# Nanobody changes at a bacterial acylphosphatase surface

Target acylphosphatase: MRRCLKILVTGKVQAVGYRKYVQAQATQLDIEGTIQNINDGSVNILICGKSTNLDEFIDVLYKGTKGSKVENVLVEPLSQTKDFRGVFRIIGMGEE

Starting nanobody: EVQLVESGGGLVQAGGSLRLSCVASGITDNIEDMAWYRQPPGNERDWVATIFSKRILYADSVKGRFTVSRDNAKNTLYLQMNSLEPEDTATYYCWDFDATIWGQGTLVTVSS

Predicted complex (target, then binder):
Amino acid sequence: MRRCLKILVTGKVQAVGYRKYVQAQATQLDIEGTIQNINDGSVNILICGKSTNLDEFIDVLYKGTKGSKVENVLVEPLSQTKDFRGVFRIIGMGEE
Amino acid sequence: EVQLVESGGGLVQAGGSLRLSCVASGITDNIEDMAWYRQPPGNERDWVATIFSKRILYADSVKGRFTVSRDNAKNTLYLQMNSLEPEDTATYYCWDFDATIWGQGTLVTVSS
């Protein structure tokens, strides 16, 4: 059962290797989508995949890197079907 | 055909409580992942909470005050709203991940 989610991750999650960590984990879980740093310090994630893999991915988001401190993971339905062509990409400016 | 019907709204004073219900019909074996939204008067629809797999996740503005629960035998999703504030005034809608339509919603008005 394929689902699409919009996720906002708050906390100390930029400049701590978080986006690269998440990309690697999403690839292992066969999840497609995007991850993007937001100007307020949060990280926005759009994803699609099997529901069970997305559930495991949420655990991945909470775990984070040694340098990260995740405060909240806000998960809402993404009502529009999206095709990310089977890949998970880091989008936008900012180096990890 | 899938239908979602919200109920339980009404007028309540600030600090009060309401429990909303969302009854799903026309769904067999597929009520698992659902969400609550609200639309304040004159504003866009805002996300409130998601029940997804084994998780319940809340918008920051309602954390600690609102609780989602589900009765699978009745195909009903609940939103327990405590410590209501005037800013919680809105029409409340439920959303099912498999459904593509909204119901009429249920109006909650919180007076100061």

The target site combines a helical face (including Ser51, Leu54, Asp55, Ile58, Asp59 and Tyr62) with strand residues Arg3 to Leu5 and Glu71 to Pro77. All structures and binding outcomes here are computer predictions, not measurements. Residues are numbered sequentially along each chain, not by an antibody scheme. Each trial changes the working design, the best binder so far, and is compared with it.

## Phe52→Ser

In the binder's CDR2 loop, Phe52 rests against target Arg3, Leu5, Ser51, Leu54, Asp55 and Ile58. Does Phe52→Ser count as gain, loss or neutral for predicted binding?

Result: A large loss. No reliable bound arrangement emerges, probably because serine cannot fill the space between helix and strand.

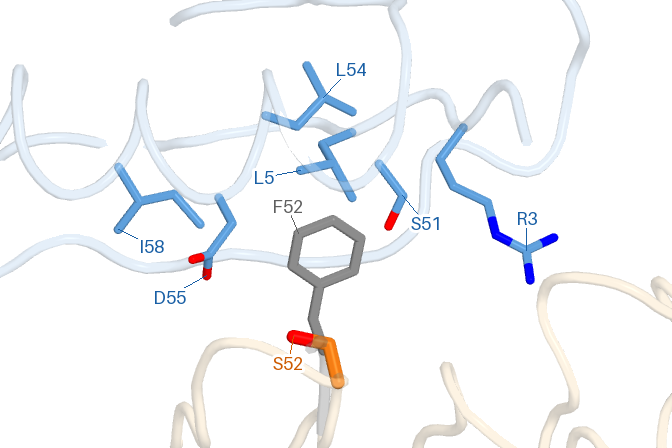
Phe52→Ser overlaid on the earlier pose near target Arg3, Leu5 and Ile58, with the old side chain gray, the new orange and target residues blue. Throughout, dashed lines are the polar contacts of just the one model drawn; the text goes by what most predictions agree on, which may be fewer bonds.

## Arg55→Lys

Binder Arg55, in CDR2, forms salt bridges with target Asp55 and Asp59 and touches Ile58. Would Arg55→Lys be a predicted gain or loss?

Result: A gain, and it is carried forward. Lysine keeps those contacts and also packs against target Asp55, while binder Lys54 adds a backbone hydrogen bond to that aspartate. The slimmer side chain may fit the helix better.

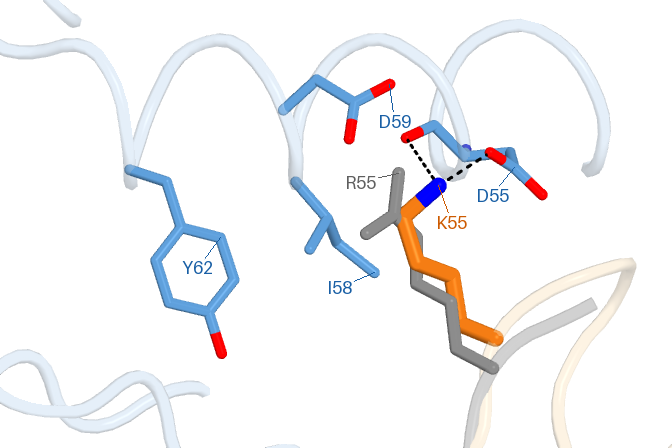
Arg55→Lys beside target Asp55, Ile58 and Asp59.

## Thr50→Tyr

Binder Thr50, in CDR2, hydrogen-bonds to the backbone of target Val75. Is Thr50→Tyr good or bad for predicted binding?

Result: Bad. Tyrosine reaches target Leu5 and Pro77 but gives up the hydrogen bond, and binder Ala35 and Tyr37 lose their contacts. The ring seems to crowd its neighbours.

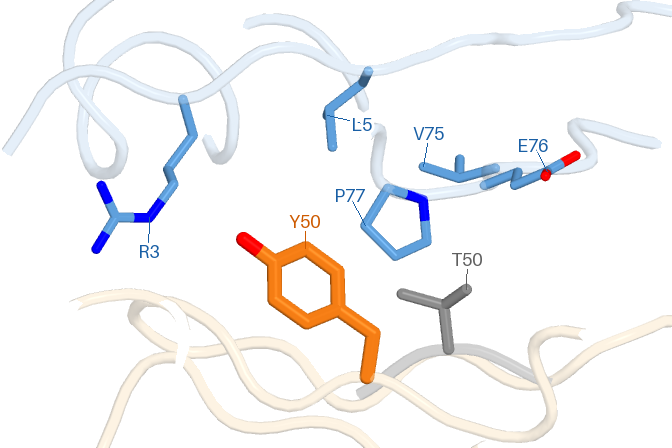
Thr50→Tyr near target Leu5, Val75 and Pro77.

## Thr50→Leu

Binder Thr50 still holds the target's Val75 backbone. Is Thr50→Leu expected to be gain, loss or neutral?

Result: A large loss, with no dependable pose. Both replacements suggest that a small hydrogen-bonding residue suits this strand, though size does not explain why leucine fares worse than tyrosine.

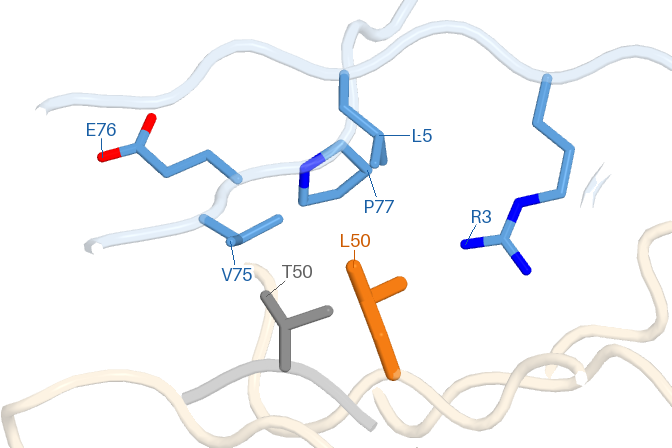
Thr50→Leu near target Leu5, Val75 and Pro77.

## Leu57→Ser

Binder Leu57, in CDR2, lies against target Ile58 and Val75. Would Leu57→Ser bring a gain or a loss in modelled binding?

Result: A loss. Serine hydrogen-bonds to the backbone of target Val73 and Val75, but this apparently cannot replace hydrophobic packing. Binder Asp33 also ends up near the like charge of target Asp55.

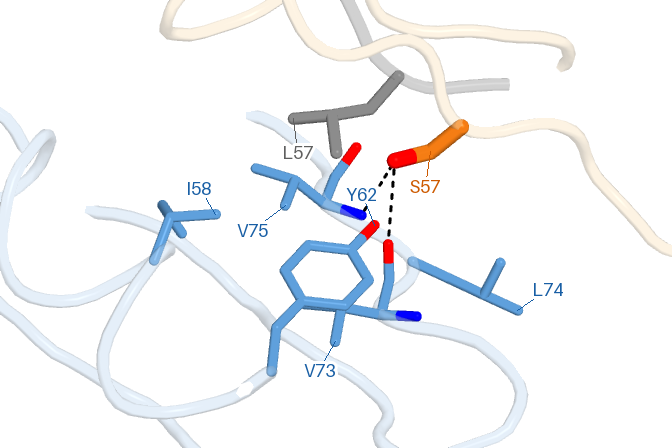
Leu57→Ser among target Ile58, Val73 and Val75.

## Lys55→His

Binder Lys55 pairs with target Asp55 and Asp59 and touches Ile58. Good or bad for predicted binding: Lys55→His?

Result: Good, and it joins the working design. Histidine hydrogen-bonds to both aspartates and keeps the packing, while binder Lys54 picks up a salt bridge to target Asp59. The two neighbours may share this acidic patch more effectively.

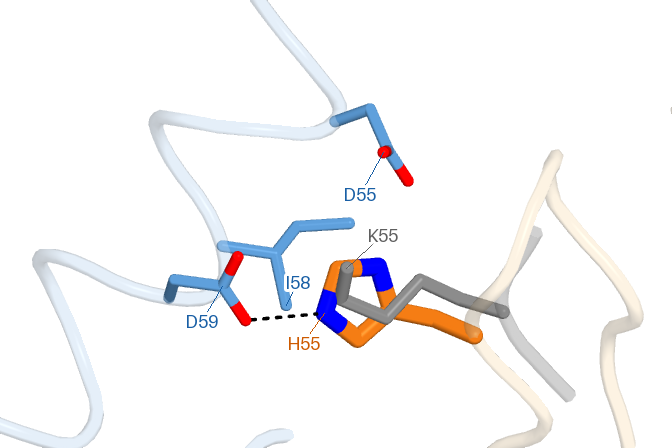
Lys55→His beside target Asp55, Ile58 and Asp59.

## Ser53→Thr and His55→Tyr

In CDR2, binder Ser53 touches target Asp55, and His55 bonds to target Asp55 and Asp59. Are Ser53→Thr and His55→Tyr together a predicted gain, loss or neutral?

Result: A large loss. No convincing complex forms. Added bulk against the helix is a plausible cause, but this trial cannot separate the two changes.

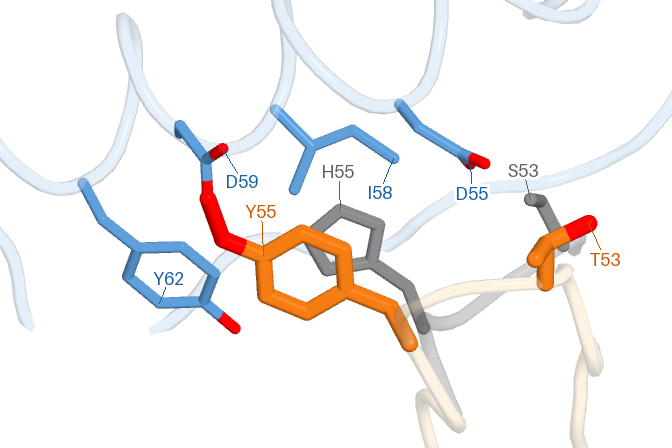
Ser53→Thr and His55→Tyr near target Asp55, Ile58 and Asp59.

## Ser53→Asp

Binder Ser53 sits against target Asp55. Would Ser53→Asp be a computed gain or loss?

Result: A large loss, leaving the binding pose uncertain. A new negative charge beside the target's aspartate is likely to repel it.

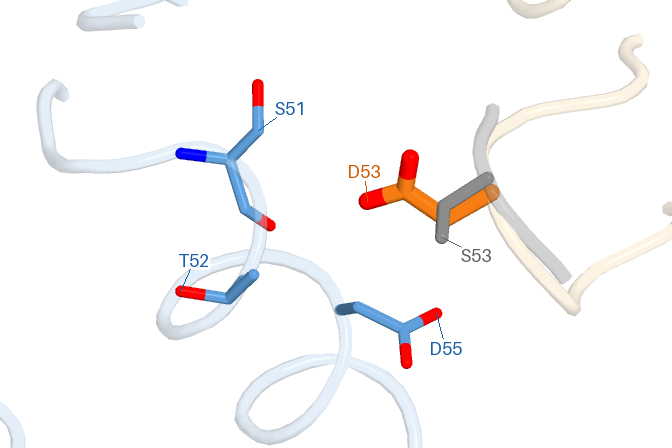
Ser53→Asp near target Ser51, Thr52 and Asp55.

## Thr50→Tyr and Phe97→His

Binder Thr50 bonds to target Val75, while Phe97, in CDR3, covers target Arg3, Leu5 and Pro77. Is pairing Thr50→Tyr with Phe97→His good or bad for predicted binding?

Result: Very bad, with no reliable pose. Tyrosine is unfavorable alone in an earlier design, and the more polar histidine may add to the damage by weakening hydrophobic contact.

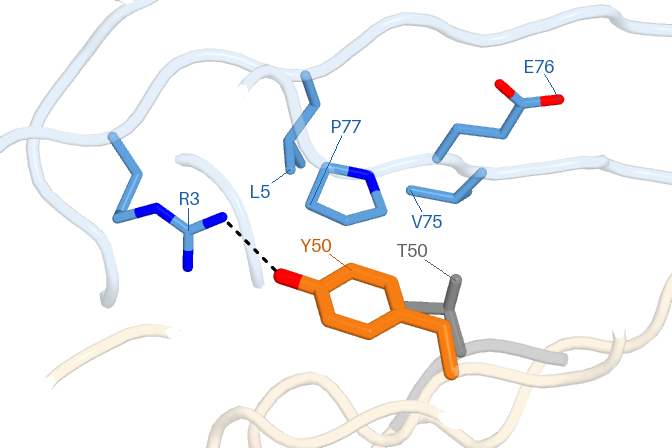
Thr50→Tyr, one of the two changes, near target Leu5, Val75 and Pro77.

## His55→Asn and Asp98→Asn

Binder His55 bonds to target Asp55 and Asp59, and Asp98, in CDR3, forms a salt bridge with target Arg3. Do His55→Asn and Asp98→Asn rate as gain, loss or neutral in prediction?

Result: A large loss. Binder Asn55 keeps only a hydrogen bond to target Asp55, and Asn98 has no lasting contact. The pose shifts, pulling binder Trp47 from target Val75. Weaker anchoring may be responsible, though neither change is isolated.

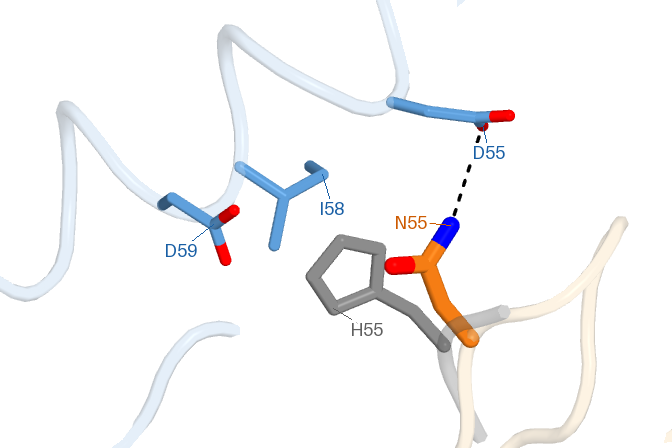
His55→Asn, one of the two changes, beside target Asp55, Ile58 and Asp59.

## Asp29→Ala and Asp98→Gly

Binder Asp29, in CDR1, has no steady target contact, while Asp98 pairs with target Arg3. Would Asp29→Ala with Asp98→Gly be a predicted gain or loss?

Result: A gain, and both are carried forward. Ala29 makes no steady contact either, and Gly98 only grazes target Arg3, so contacts do not explain the improvement. Shedding two negative charges may help near an acidic site, but neither change can be credited alone.

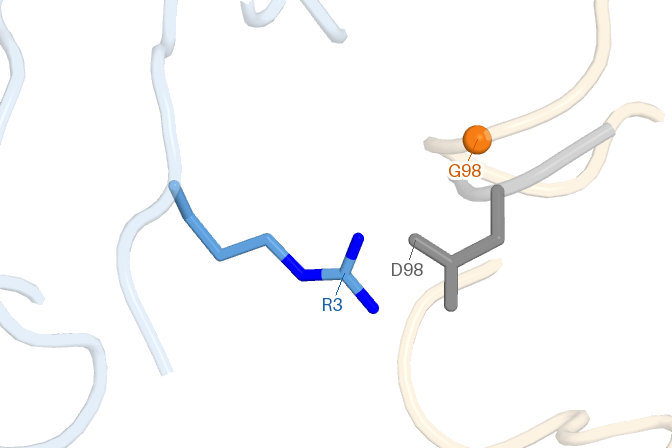
Asp98→Gly, one of the two changes, near target Arg3.

## Lys54→Arg and Gly98→Val

Binder Lys54, in CDR2, touches target Asp55 and pairs with Asp59, while Gly98 brushes target Arg3. Good or bad for modelled binding: Lys54→Arg with Gly98→Val?

Result: Very bad. Arginine forms salt bridges with both aspartates, valine hardly meets target Arg3, and binder Asp33 stops packing against it. These modest differences do not account for so large a drop.

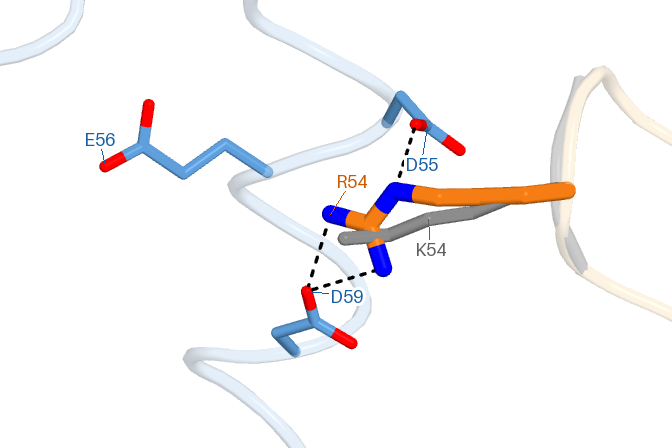
Lys54→Arg, one of the two changes, near target Asp55, Glu56 and Asp59.

## Phe97→Ile

Binder Phe97 packs against target Arg3, Leu5 and Pro77. Should Phe97→Ile be labelled a predicted gain, loss or neutral?

Result: A large loss. No trustworthy pose is found. Isoleucine is hydrophobic too, so the broad, flat ring is probably what this patch needs.

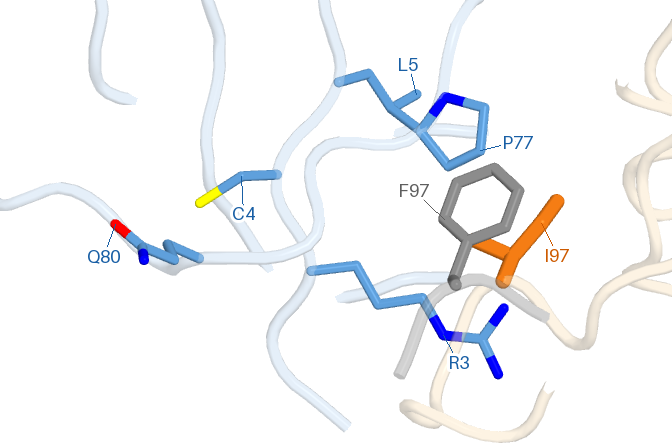
Phe97→Ile near target Arg3, Leu5 and Pro77.

## Thr100→Arg

Binder Thr100, in CDR3, makes no consistent target contact. Is Thr100→Arg expected to bring a gain or a loss?

Result: A loss. Arginine hydrogen-bonds to the backbone of target Ser79, but binder Phe52 leaves target Ile58 and binder Asp33 stops packing on target Arg3. The new bond at the edge may cost some fit at the centre.

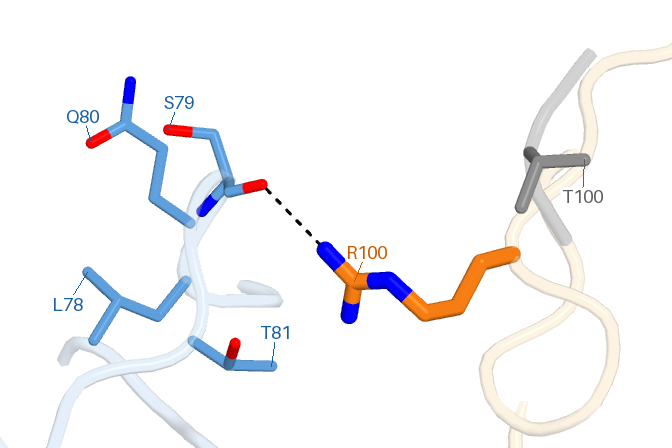
Thr100→Arg near target Ser79 and Gln80, with the old binder overlaid on the new pose.

## Tyr58→Gly

Binder Tyr58, in CDR2, uses its backbone to hydrogen-bond with target Asn72. Is Tyr58→Gly good or bad for predicted binding?

Result: Very bad. Glycine loses that bond and only skims target Leu74, and binder Tyr37 loses its bond to target Glu76. Flexible glycine may loosen the binder's backbone here.

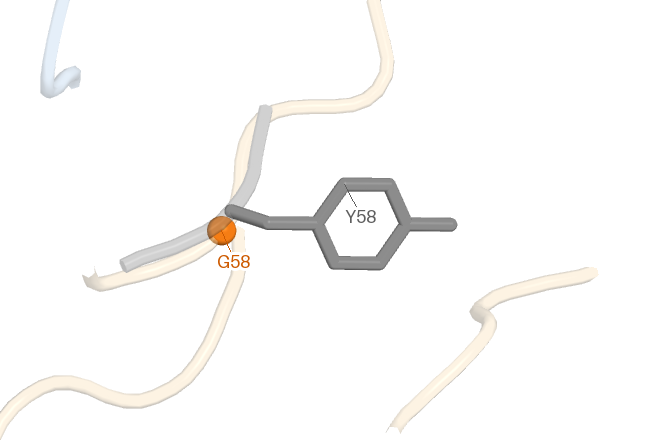
Tyr58→Gly, with no target residue near enough to draw.

## Ser53→Asn and Phe97→Thr

Binder Ser53 hydrogen-bonds to target Asp55, and Phe97 covers target Arg3, Leu5 and Pro77. Gain, loss or neutral for computed binding: Ser53→Asn with Phe97→Thr?

Result: A large loss. Asparagine bonds to target Ser51 instead. Threonine bonds to target Arg3 but misses Leu5, and binder Trp95 leaves target Pro77. The new polar contacts seem a poor trade for packing, although either change could contribute.

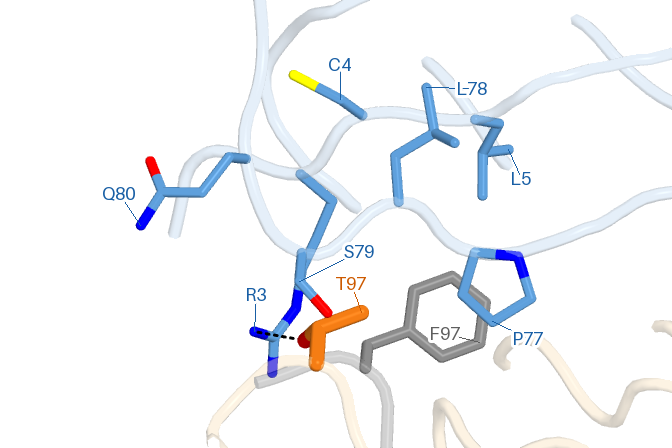
Phe97→Thr, one of the two changes, near target Arg3, Leu5 and Pro77.

## Phe52→Val

Binder Phe52 spans target Arg3, Leu5, Leu54, Asp55 and Ile58. Would Phe52→Val be a predicted gain or loss?

Result: A loss. Valine reaches only target Leu5 and Ile58, and the binder loses bonds to target Asp59 and Asn72. It probably preserves some hydrophobic contact that serine cannot, yet underfills the space.

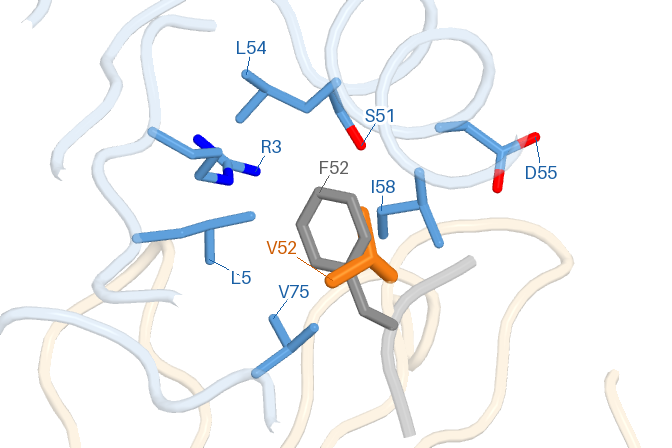
Phe52→Val among target Arg3, Leu5, Leu54 and Ile58.

## Ser53→Thr

Binder Ser53 both touches and hydrogen-bonds to target Asp55. Is Ser53→Thr alone good or bad for predicted binding?

Result: Bad. Threonine still touches the aspartate but loses the bond, and binder Asp33 stops packing on target Arg3. The extra methyl group may turn the hydroxyl away.

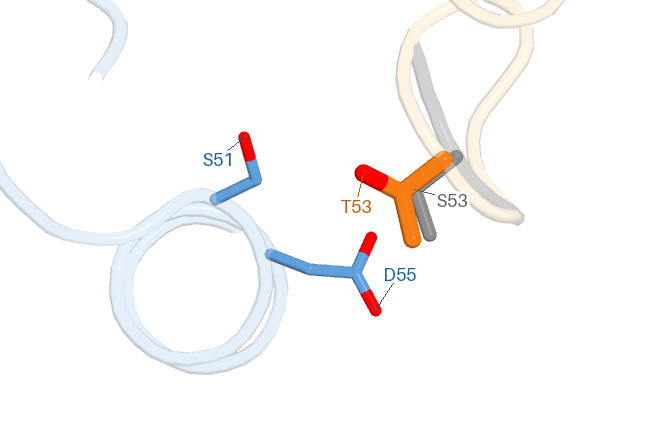
Ser53→Thr beside target Ser51 and Asp55.

## What this target wants

The best design overall carries Asp29→Ala, Arg55→His and Asp98→Gly. It is predicted to bind far better than the start, with a confidently modelled interface.

Final nanobody: EVQLVESGGGLVQAGGSLRLSCVASGITANIEDMAWYRQPPGNERDWVATIFSKHILYADSVKGRFTVSRDNAKNTLYLQMNSLEPEDTATYYCWDFGATIWGQGTLVTVSS

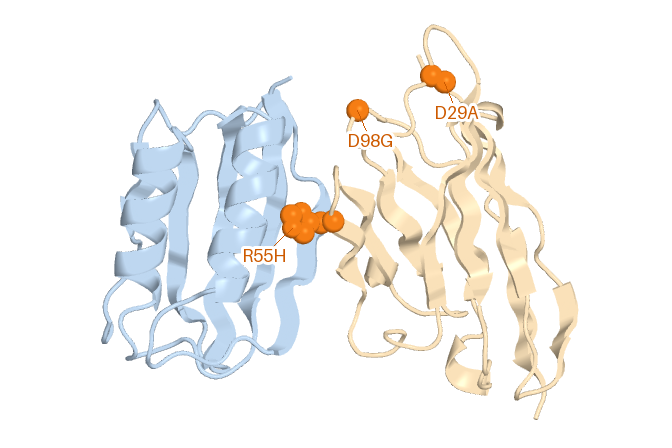
The whole final complex, with the target pale blue, the binder pale orange and side chains that differ from the start as orange spheres.

The predictions favor phenylalanine at binder positions 52 and 97, covering target Arg3 and Leu5 from the helix to Pro77. Along the target strand from Asn72 to Val75, they favor a small hydrogen-bonding Thr50, a hydrophobic Leu57 and Tyr58 rather than glycine. Binder Asp33, Tyr37, Trp47 and Trp95 also hold the interface, though no trial changes them.

Against target Asp55 and Asp59, the preferred set is a small Ser53, a positive Lys54 and a hydrogen-bonding His55. The salt bridge from binder position 98 appears dispensable, at least alongside Ala29.

The predictions argue against shrinking either phenylalanine, enlarging binder positions 50 or 53, and placing negative charge beside target Asp55. An extra hydrogen bond or salt bridge is not expected to help when it comes at the cost of existing packing.